Target, UPF0434 protein CMH98_17060 from Gammaproteobacteria: MDKQLLSMLVCPLCKGKLKLDNEAGELLCTFDGLAYPLQDGVPVMLESEARRMSEEEKLAKAEQSAKPAASRD

Starting antibody Fv: VH: QVQLVQSGAEVKKPGASVKVSCKASGYTFTYRDVHWVRQAPGQGLEWMGRINTYYGETKYAPRLQDRVTMTRDTSTSTVYMELSSLRSEDTAVYYCARTDYNGRSYWGQGTTVTVSS VL: DVVMTQSPLSLPVTLGQPASISCKSSQSLLAPFGINMLNWFQQRPGQSPRRLIYWASKRASGVPDRFSGSGSGTDFTLKISRVEAEDVGVYYCMQTYLLPHTFGQGTRLEIK

A model of the two together, with the target as the first chain:
Amino acid sequence: MDKQLLSMLVCPLCKGKLKLDNEAGELLCTFDGLAYPLQDGVPVMLESEARRMSEEEKLAKAEQSAKPAASRD
Amino acid sequence: QVQLVQSGAEVKKPGASVKVSCKASGYTFTYRDVHWVRQAPGQGLEWMGRINTYYGETKYAPRLQDRVTMTRDTSTSTVYMELSSLRSEDTAVYYCARTDYNGRSYWGQGTTVTVSS
Amino acid sequence: DVVMTQSPLSLPVTLGQPASISCKSSQSLLAPFGINMLNWFQQRPGQSPRRLIYWASKRASGVPDRFSGSGSGTDFTLKISRVEAEDVGVYYCMQTYLLPHTFGQGTRLEIK
Repeated sequence: MDKQLLSMLVCPLCKGKLKLDNEAGELLCTFDGLAYPLQDGVPVMLESEARRMSEEEKLAKAEQSAKPAASRD
Repeated sequence: QVQLVQSGAEVKKPGASVKVSCKASGYTFTYRDVHWVRQAPGQGLEWMGRINTYYGETKYAPRLQDRVTMTRDTSTSTVYMELSSLRSEDTAVYYCARTDYNGRSYWGQGTTVTVSS
Repeated sequence: DVVMTQSPLSLPVTLGQPASISCKSSQSLLAPFGINMLNWFQQRPGQSPRRLIYWASKRASGVPDRFSGSGSGTDFTLKISRVEAEDVGVYYCMQTYLLPHTFGQGTRLEIK
């Protein structure tokens, strides 16, 4: 699956943009606190198969999305 | 070179438990799920479950869910599969495996578990 | 569980001739974006399984081009264009769309 295509996916529940965590093999919805697994690089976007993020993880990942990279410029 | 090396053969009595290890090398351990698959003598393959090695999150086959536990130790790059309340039909070769996004798969050498009275 | 049914279960083949193995699933394996989550594995005698095909039709790295996969939804086929002696073994289809992941019963390929 093309990483560019994966970056365009939205959460099936809230329709918010998903964040690719390629190291963990997940597409993250920080709004719903759900991590959708990639199976062989394919997004299986079923809520029943998603990992539920802890409140601490949810907050930390949401702040990463909101903060610019160190060299936003 | 990716390598998965499993612990040695085991002989167990019915009702006992077995814990098989699978040590990974040649790649970043937390970047790929590890699956467990077993094969009874002369039979086909059965998927038992998988573990996300980054978070330790597991999914198990429903037939085995009440008896199987998968864990990992990131400090040793090792995955474990424990099967409890063993029965004679649990006699099998147990494999750990991971996949790559280029479609290639890597399998351990297999661990023979024999359950007999 | 998704039931995977292979046919034939035994496949004797003359060297150099084509071979074809059918795999049918009890549910569609068509995942989002048109991807069929169907794999083919080969297990040579005494060896661990090896993935040949993923996404129904893509050859895994290092797999000879005489192996090809086709099909969509519930009906899939593995073909070997010219069987070689090293192709002896058991072939399994496996679906990875729904949990639990499930295998077909296997097709034993032998040289007659």

The site lay mostly on target loops. The heavy chain covered target Glu23, Ala24 and Arg51, while light CDR-L1 met a hydrophobic patch of target Met1, Leu9, Val42 and Pro43. Both chains reached target Asp40 and Glu49, with light Arg51 forming a salt bridge to Asp40. Antibody residues are labeled heavy or light and numbered sequentially along each chain. All structures and outcomes here came from computational prediction, and none from measurement. Each candidate was built from, and compared with, the best design so far, called the template.

The first candidate carried light Ala31→Asn, at a CDR-L1 position that grazed target Val42. It was disfavored by the calculation. No reliable pose emerged, so contacts could not explain the result, though a larger, polar side chain may have fitted poorly beside the valine.

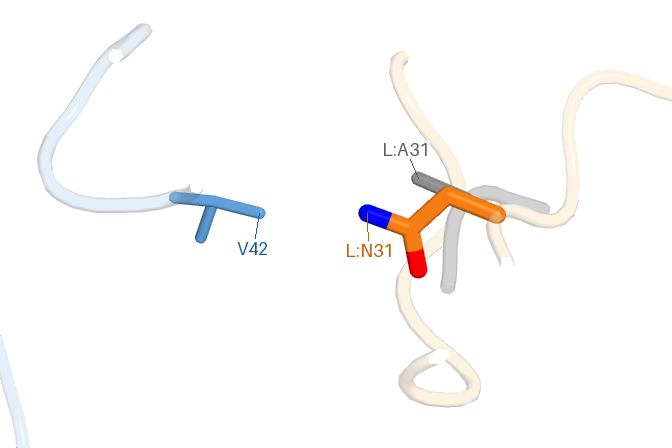
Light Ala31→Asn beside target Val42, with the old side chain gray, the new one orange and target residues blue. In every panel, a dashed line is a polar contact in that particular model; some don't hold up in repeat predictions, and the text doesn't count them.

Heavy Tyr101→Phe removed the hydroxyl from a CDR-H3 residue in marginal contact with target Asn22. The substitution was predicted to destabilize the complex. The hydroxyl presumably mattered, but the modelled pose was too uncertain to show how.

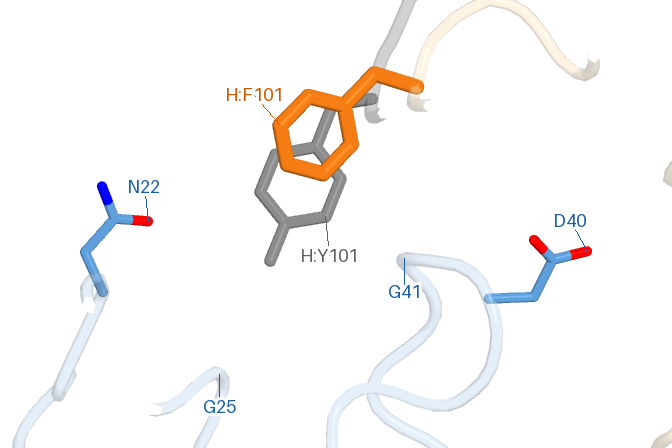
Heavy Tyr101→Phe with target Asn22, Gly25, Asp40 and Gly41.

In CDR-L3, light Leu99→Ser replaced a leucine resting against target Glu49. This was computed to be favorable, and the candidate became the template. Serine hydrogen-bonded to Glu49 through both backbone and side chain, and a small hydroxyl donor probably suited the carboxylate better than a hydrocarbon did. Elsewhere, light Tyr97 gained packing against target Leu46, light Pro32 met target Pro43, and heavy Tyr55 formed a hydrogen bond to target Asp21.

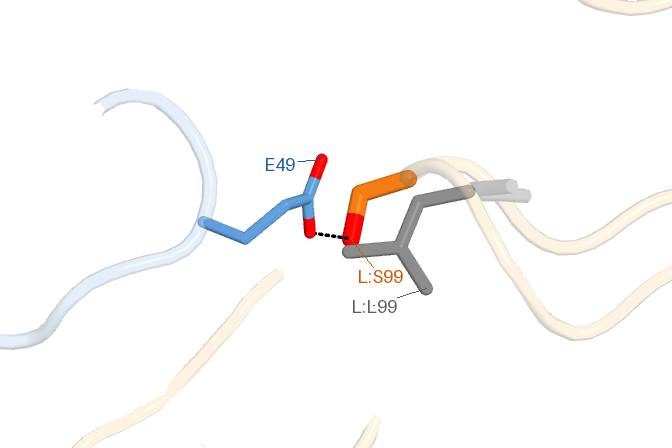
Light Leu99→Ser beside target Glu49.

Light Met37→Leu and light Asn39→Tyr were tried together in CDR-L1. The methionine had lain against target Gln39 and Val42, and the asparagine had just reached target Asp40. The pair was predicted to be harmful. Leucine kept the methionine's partners, and tyrosine packed against Asp40 and hydrogen-bonded to it, while light His101 lost its hydrogen bond to target Gln39. The bulky ring may have crowded this loop, but neither substitution was tested alone.

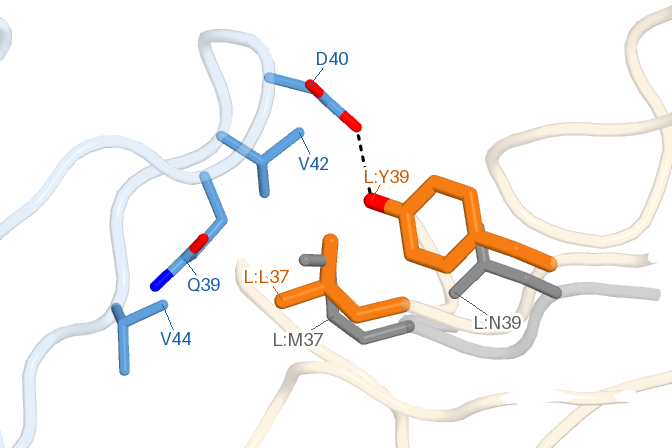
Light Met37→Leu and light Asn39→Tyr with target Gln39, Asp40, Val42 and Val44.

Heavy Asp33→Phe changed a CDR-H1 residue with no consistent target contact. The calculation was indifferent, and the template was kept. The ring only brushed target Pro37, Leu38 and Gln39, perhaps burying too little surface to matter.

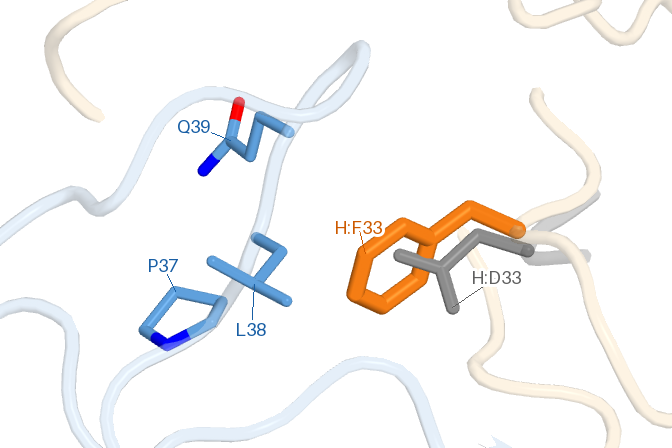
Heavy Asp33→Phe near target Pro37, Leu38 and Gln39.

Light Ser99→Arg put a positive charge where serine had hydrogen-bonded to target Glu49. The calculation disfavored it. Arginine packed against Glu49 and formed a salt bridge, but the serine's hydrogen bonds disappeared, and light Tyr97 came away from target Val44 and Leu46. Charge pairing apparently did not make up for the close fit that a short side chain allowed.

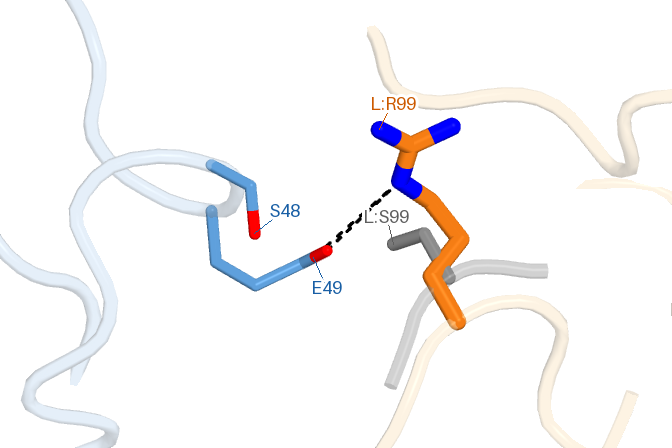
Light Ser99→Arg with target Ser48 and Glu49.

Heavy Tyr31→His exchanged the CDR-H1 ring lying against target Glu23 for a smaller one. It was predicted to be harmless, with no advantage, and was not carried forward. Histidine packed on the same glutamate, suggesting that either ring could supply this contact.

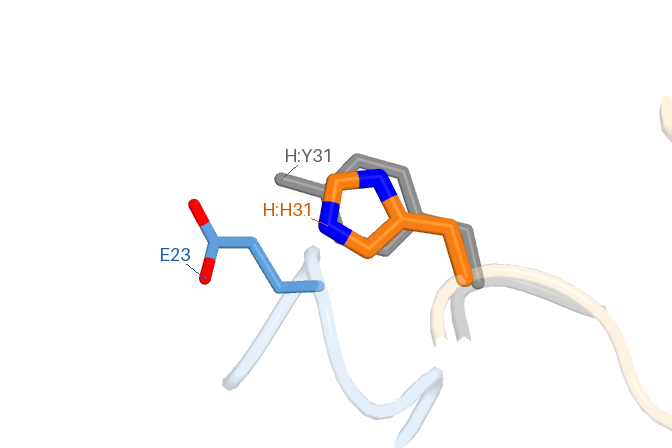
Heavy Tyr31→His beside target Glu23.

Light Lys58→Asn removed a CDR-L2 charge that had no persistent partner on the target. The computed outcome was essentially unchanged, and lysine stayed. Asparagine found no partner either, as expected for a position outside the interface.

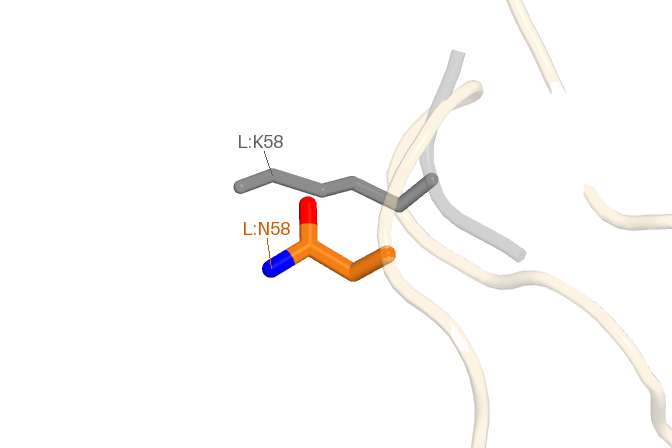
Light Lys58→Asn, with no target residue close enough to be drawn.

Light Met37→Ala shortened the side chain that covered target Gln39 and Val42. This candidate was computed to be neutral and did not replace the template. Alanine kept only a glancing contact with Val42, but light Pro32, Ile35 and Trp55 gained packing against target Leu9, Met1 and Gly41, respectively. Those adjustments may have offset the missing methionine.

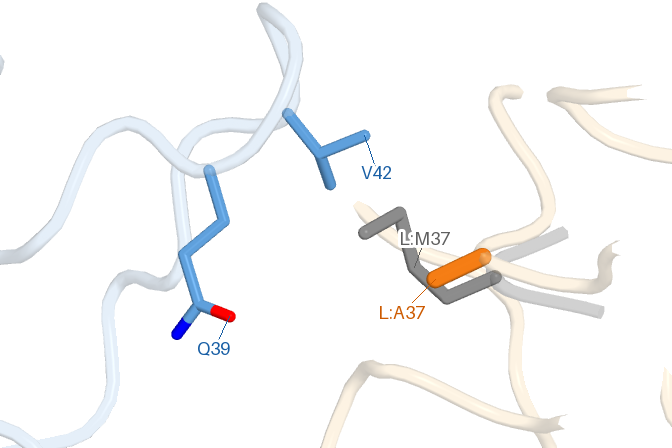
Light Met37→Ala with target Gln39 and Val42.

Light Phe33→Leu altered the CDR-L1 residue spanning target Met1, Leu5, Leu9 and Pro43. It was predicted to destabilize the complex. Leucine held on to Met1, Leu5 and Leu9, but both it and neighboring light Pro32 lost Pro43. Hydrophobicity alone seemed insufficient here, and the broad aromatic ring probably filled the patch better.

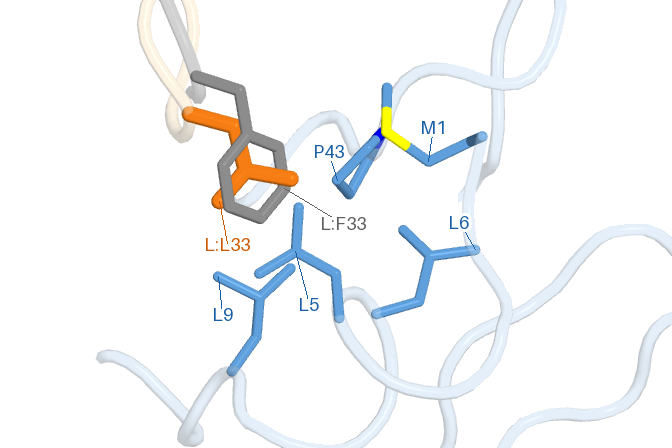
Light Phe33→Leu among target Met1, Leu5, Leu6, Leu9 and Pro43.

The next candidate combined heavy Asn52→Lys with light Phe33→Ser. The CDR-H2 asparagine had hydrogen-bonded to the backbone of target Ala24, and the phenylalanine had covered the hydrophobic patch. The combination was computed to be unfavorable. Lysine lost the backbone bond and only skimmed the nearby surface, serine retained just target Leu5, and light Pro32 again left target Pro43. A new hydrogen bond from heavy Tyr54 to target Glu23 apparently did not compensate. Losing the ring was a plausible cost, given the leucine result, but the two effects could not be separated.

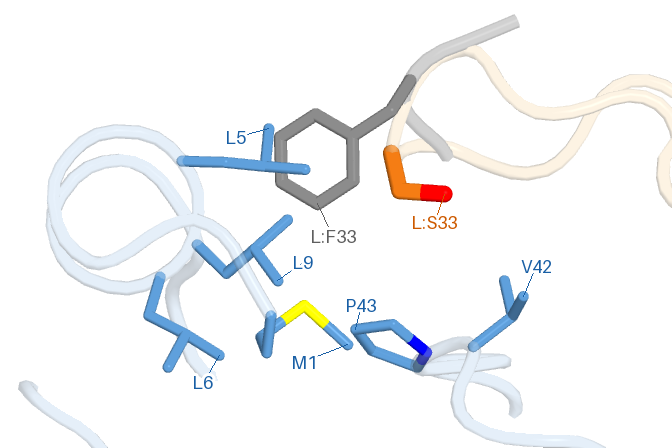
Light Phe33→Ser with target Met1, Leu5, Leu6, Leu9, Val42 and Pro43.

Heavy Thr99→Ser took a methyl group from a CDR-H3 residue that hydrogen-bonded to target Asp40. The calculation strongly disfavored this substitution. No dependable pose was obtained, leaving the cause uncertain. Since serine retains a hydroxyl, threonine's branching may have been needed to orient that group or support the loop.

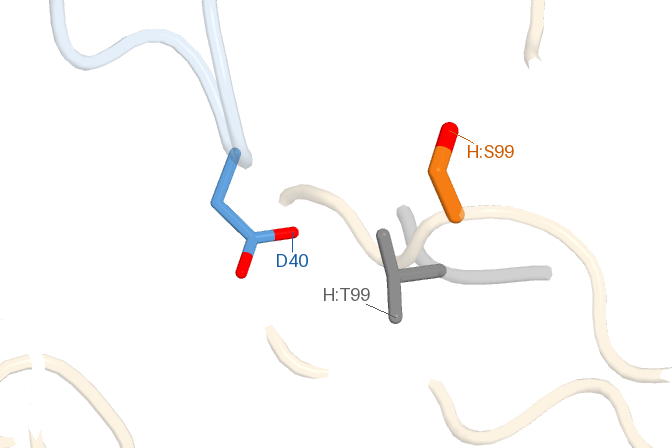
Heavy Thr99→Ser near target Asp40, with the variant overlaid on the template's pose.

Light Pro32→Val replaced a CDR-L1 proline that sat against target Pro43. Predicted to stabilize the complex, it joined light Ser99 in the template. Valine packed against target Leu9 and Met45, so its branched side chain likely made better use of the hydrophobic patch. The gain came despite loss of the hydrogen bond between light His101 and target Gln39.

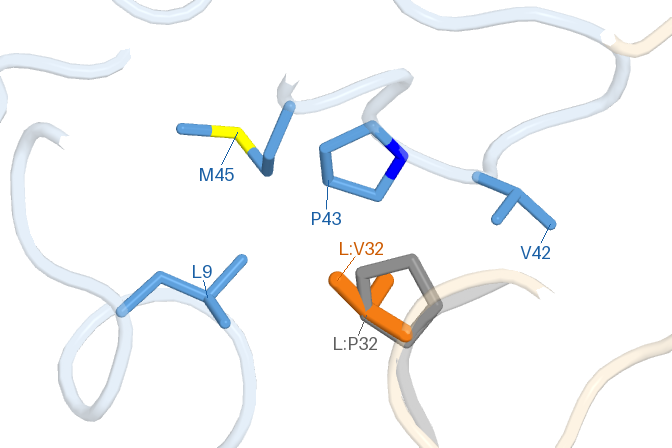
Light Pro32→Val with target Leu9, Val42, Pro43 and Met45.

Light Leu98→Thr was paired with light Ser99→Leu. The old leucine had lightly touched target Leu46 and Glu49, and the serine had hydrogen-bonded to Glu49. Together the substitutions were predicted to be very harmful. Threonine gained a hydrogen bond to Glu49, while the new leucine kept the backbone bond but could offer none from its side chain. Light Tyr97 lost target Val44 and Leu46, and light Val32 traded target Met45 for Pro43. This agreed with the earlier preference for serine at light position 99, although threonine may have contributed to the decline.

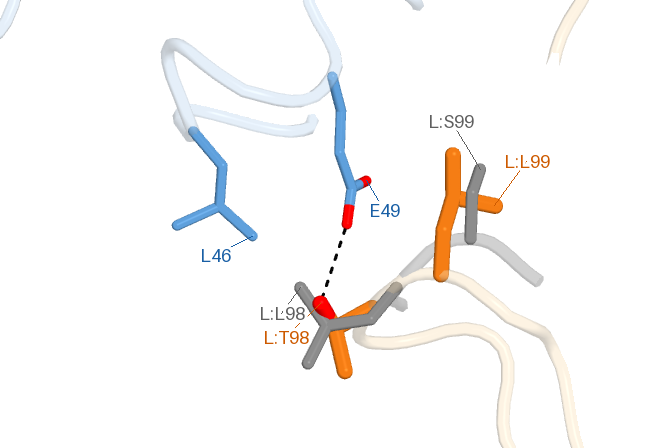
Light Leu98→Thr and light Ser99→Leu with target Leu46 and Glu49.

Heavy Tyr31→Phe and heavy Asp100→Thr came next. In this template the tyrosine both packed against target Glu23 and hydrogen-bonded to it, while the aspartate grazed target Asp40. The pair was neither favored nor disfavored by the calculation and was set aside. Phenylalanine kept the packing without the bond, threonine remained peripheral, and heavy Tyr55 gained a hydrogen bond to target Glu57. The tyrosine hydroxyl looked dispensable, though opposing effects could have cancelled.

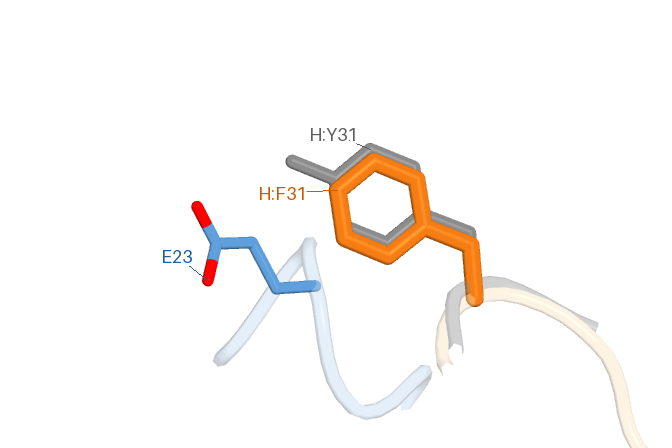
Heavy Tyr31→Phe beside target Glu23.

Heavy Asp33→Phe was then combined with heavy Gly103→Leu in CDR-H3. Neither original residue had made steady contact with the target. The pair was predicted to be helpful, and both entered the template. Phenylalanine packed against target Pro37 and leucine against target Asp40. Heavy Thr30 gained a hydrogen bond to target Glu23, and heavy Arg32 bonded to target Asn22, while heavy Lys59 lost its bond to the backbone of target Ser48 and heavy Tyr101 left Asp40. Phenylalanine alone had been neutral on an earlier template, so the benefit probably came from the leucine or from the two filling space together.

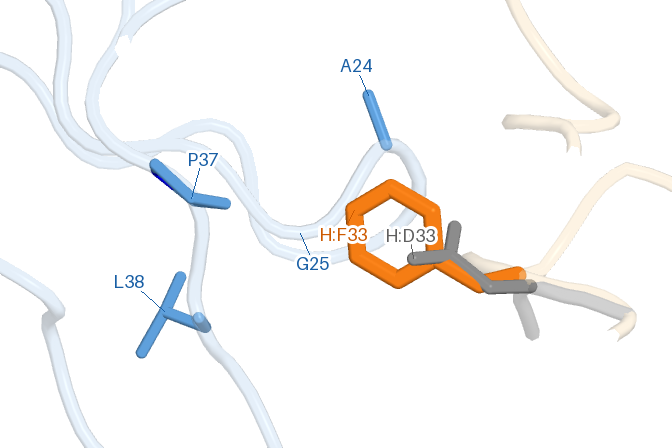
Heavy Asp33→Phe with target Ala24, Gly25, Pro37 and Leu38.

Another candidate carried light Val32→Pro and light Thr96→Ser. Valine now contacted target Leu9, Pro43 and Met45, and the CDR-L3 threonine packed against target Gln39 and hydrogen-bonded to target Asp40. The result was computed to be unfavorable. Proline retained only Pro43, and serine kept Gln39 but lost the Asp40 bond. Reduced hydrophobic coverage, the missing bond or both could have been responsible.

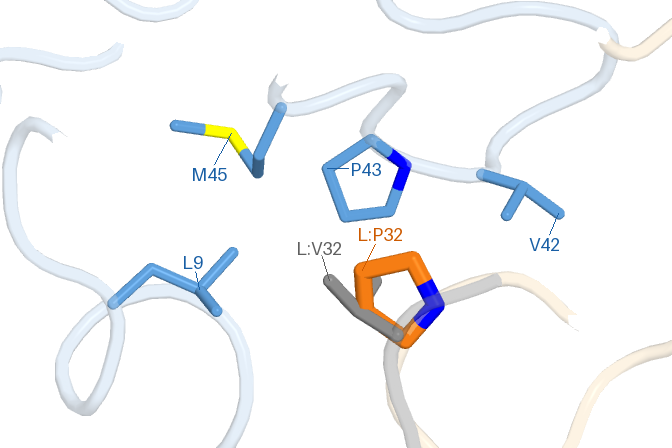
Light Val32→Pro with target Leu9, Val42, Pro43 and Met45.

Light Leu98→Val trimmed a side chain at the fringe of target Leu46 and Glu49. It was predicted to make little difference, and leucine was retained. Valine made the same faint contacts, suggesting that little depended on this side chain's length.

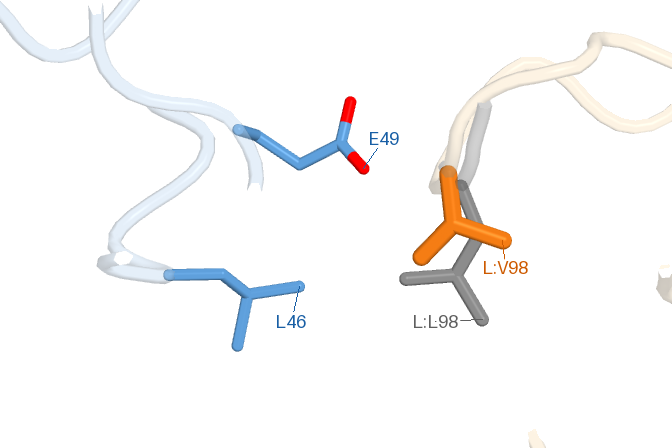
Light Leu98→Val near target Leu46 and Glu49.

The best design overall carried light Leu99→Ser, light Pro32→Val, heavy Asp33→Phe and heavy Gly103→Leu. It was computed to be far more favorable than the start, and its interface was modelled with confidence.

Final antibody Fv: VH: QVQLVQSGAEVKKPGASVKVSCKASGYTFTYRFVHWVRQAPGQGLEWMGRINTYYGETKYAPRLQDRVTMTRDTSTSTVYMELSSLRSEDTAVYYCARTDYNLRSYWGQGTTVTVSS VL: DVVMTQSPLSLPVTLGQPASISCKSSQSLLAVFGINMLNWFQQRPGQSPRRLIYWASKRASGVPDRFSGSGSGTDFTLKISRVEAEDVGVYYCMQTYLSPHTFGQGTRLEIK

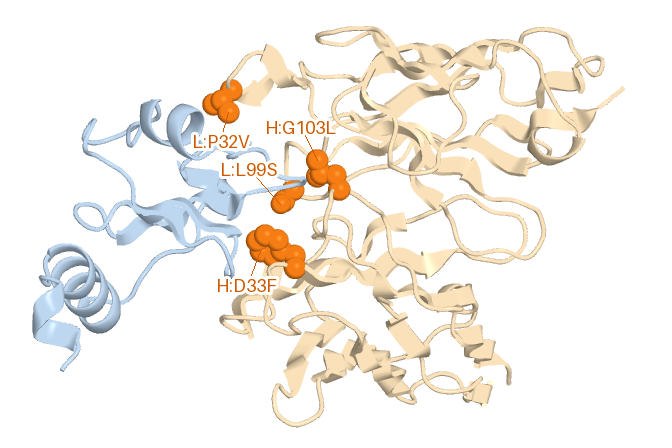
The whole final complex, with the target pale blue, the binder pale orange and side chains that differ from the start as orange spheres.

Taken together, the predictions favored hydrophobic coverage of target Met1, Leu5, Leu9, Pro43 and Met45, supplied by branched light Val32 and aromatic light Phe33. At target Glu49 they favored a small hydrogen-bond donor, light Ser99, accompanied by packing of light Tyr97 on target Val44 and Leu46. Target Asp40 was held by heavy Thr99, light Thr96 and light Arg51, with heavy Thr99 sensitive even to loss of a methyl. Heavy Phe33 and Leu103 were favored as a pair against target Pro37 and Asp40. Along target Asn22 to Ala24, heavy Thr30, Arg32 and Asn52 supplied hydrogen bonds, while heavy position 31 accepted each ring tried.

The predictions argued against leucine or arginine at light position 99, proline at light 32, a smaller residue at light 33, asparagine at light 31, serine at heavy 99, phenylalanine at heavy 101, and light Leu37 combined with Tyr39. An added salt bridge or hydrogen bond was not enough to make a candidate favorable when neighboring packing was lost.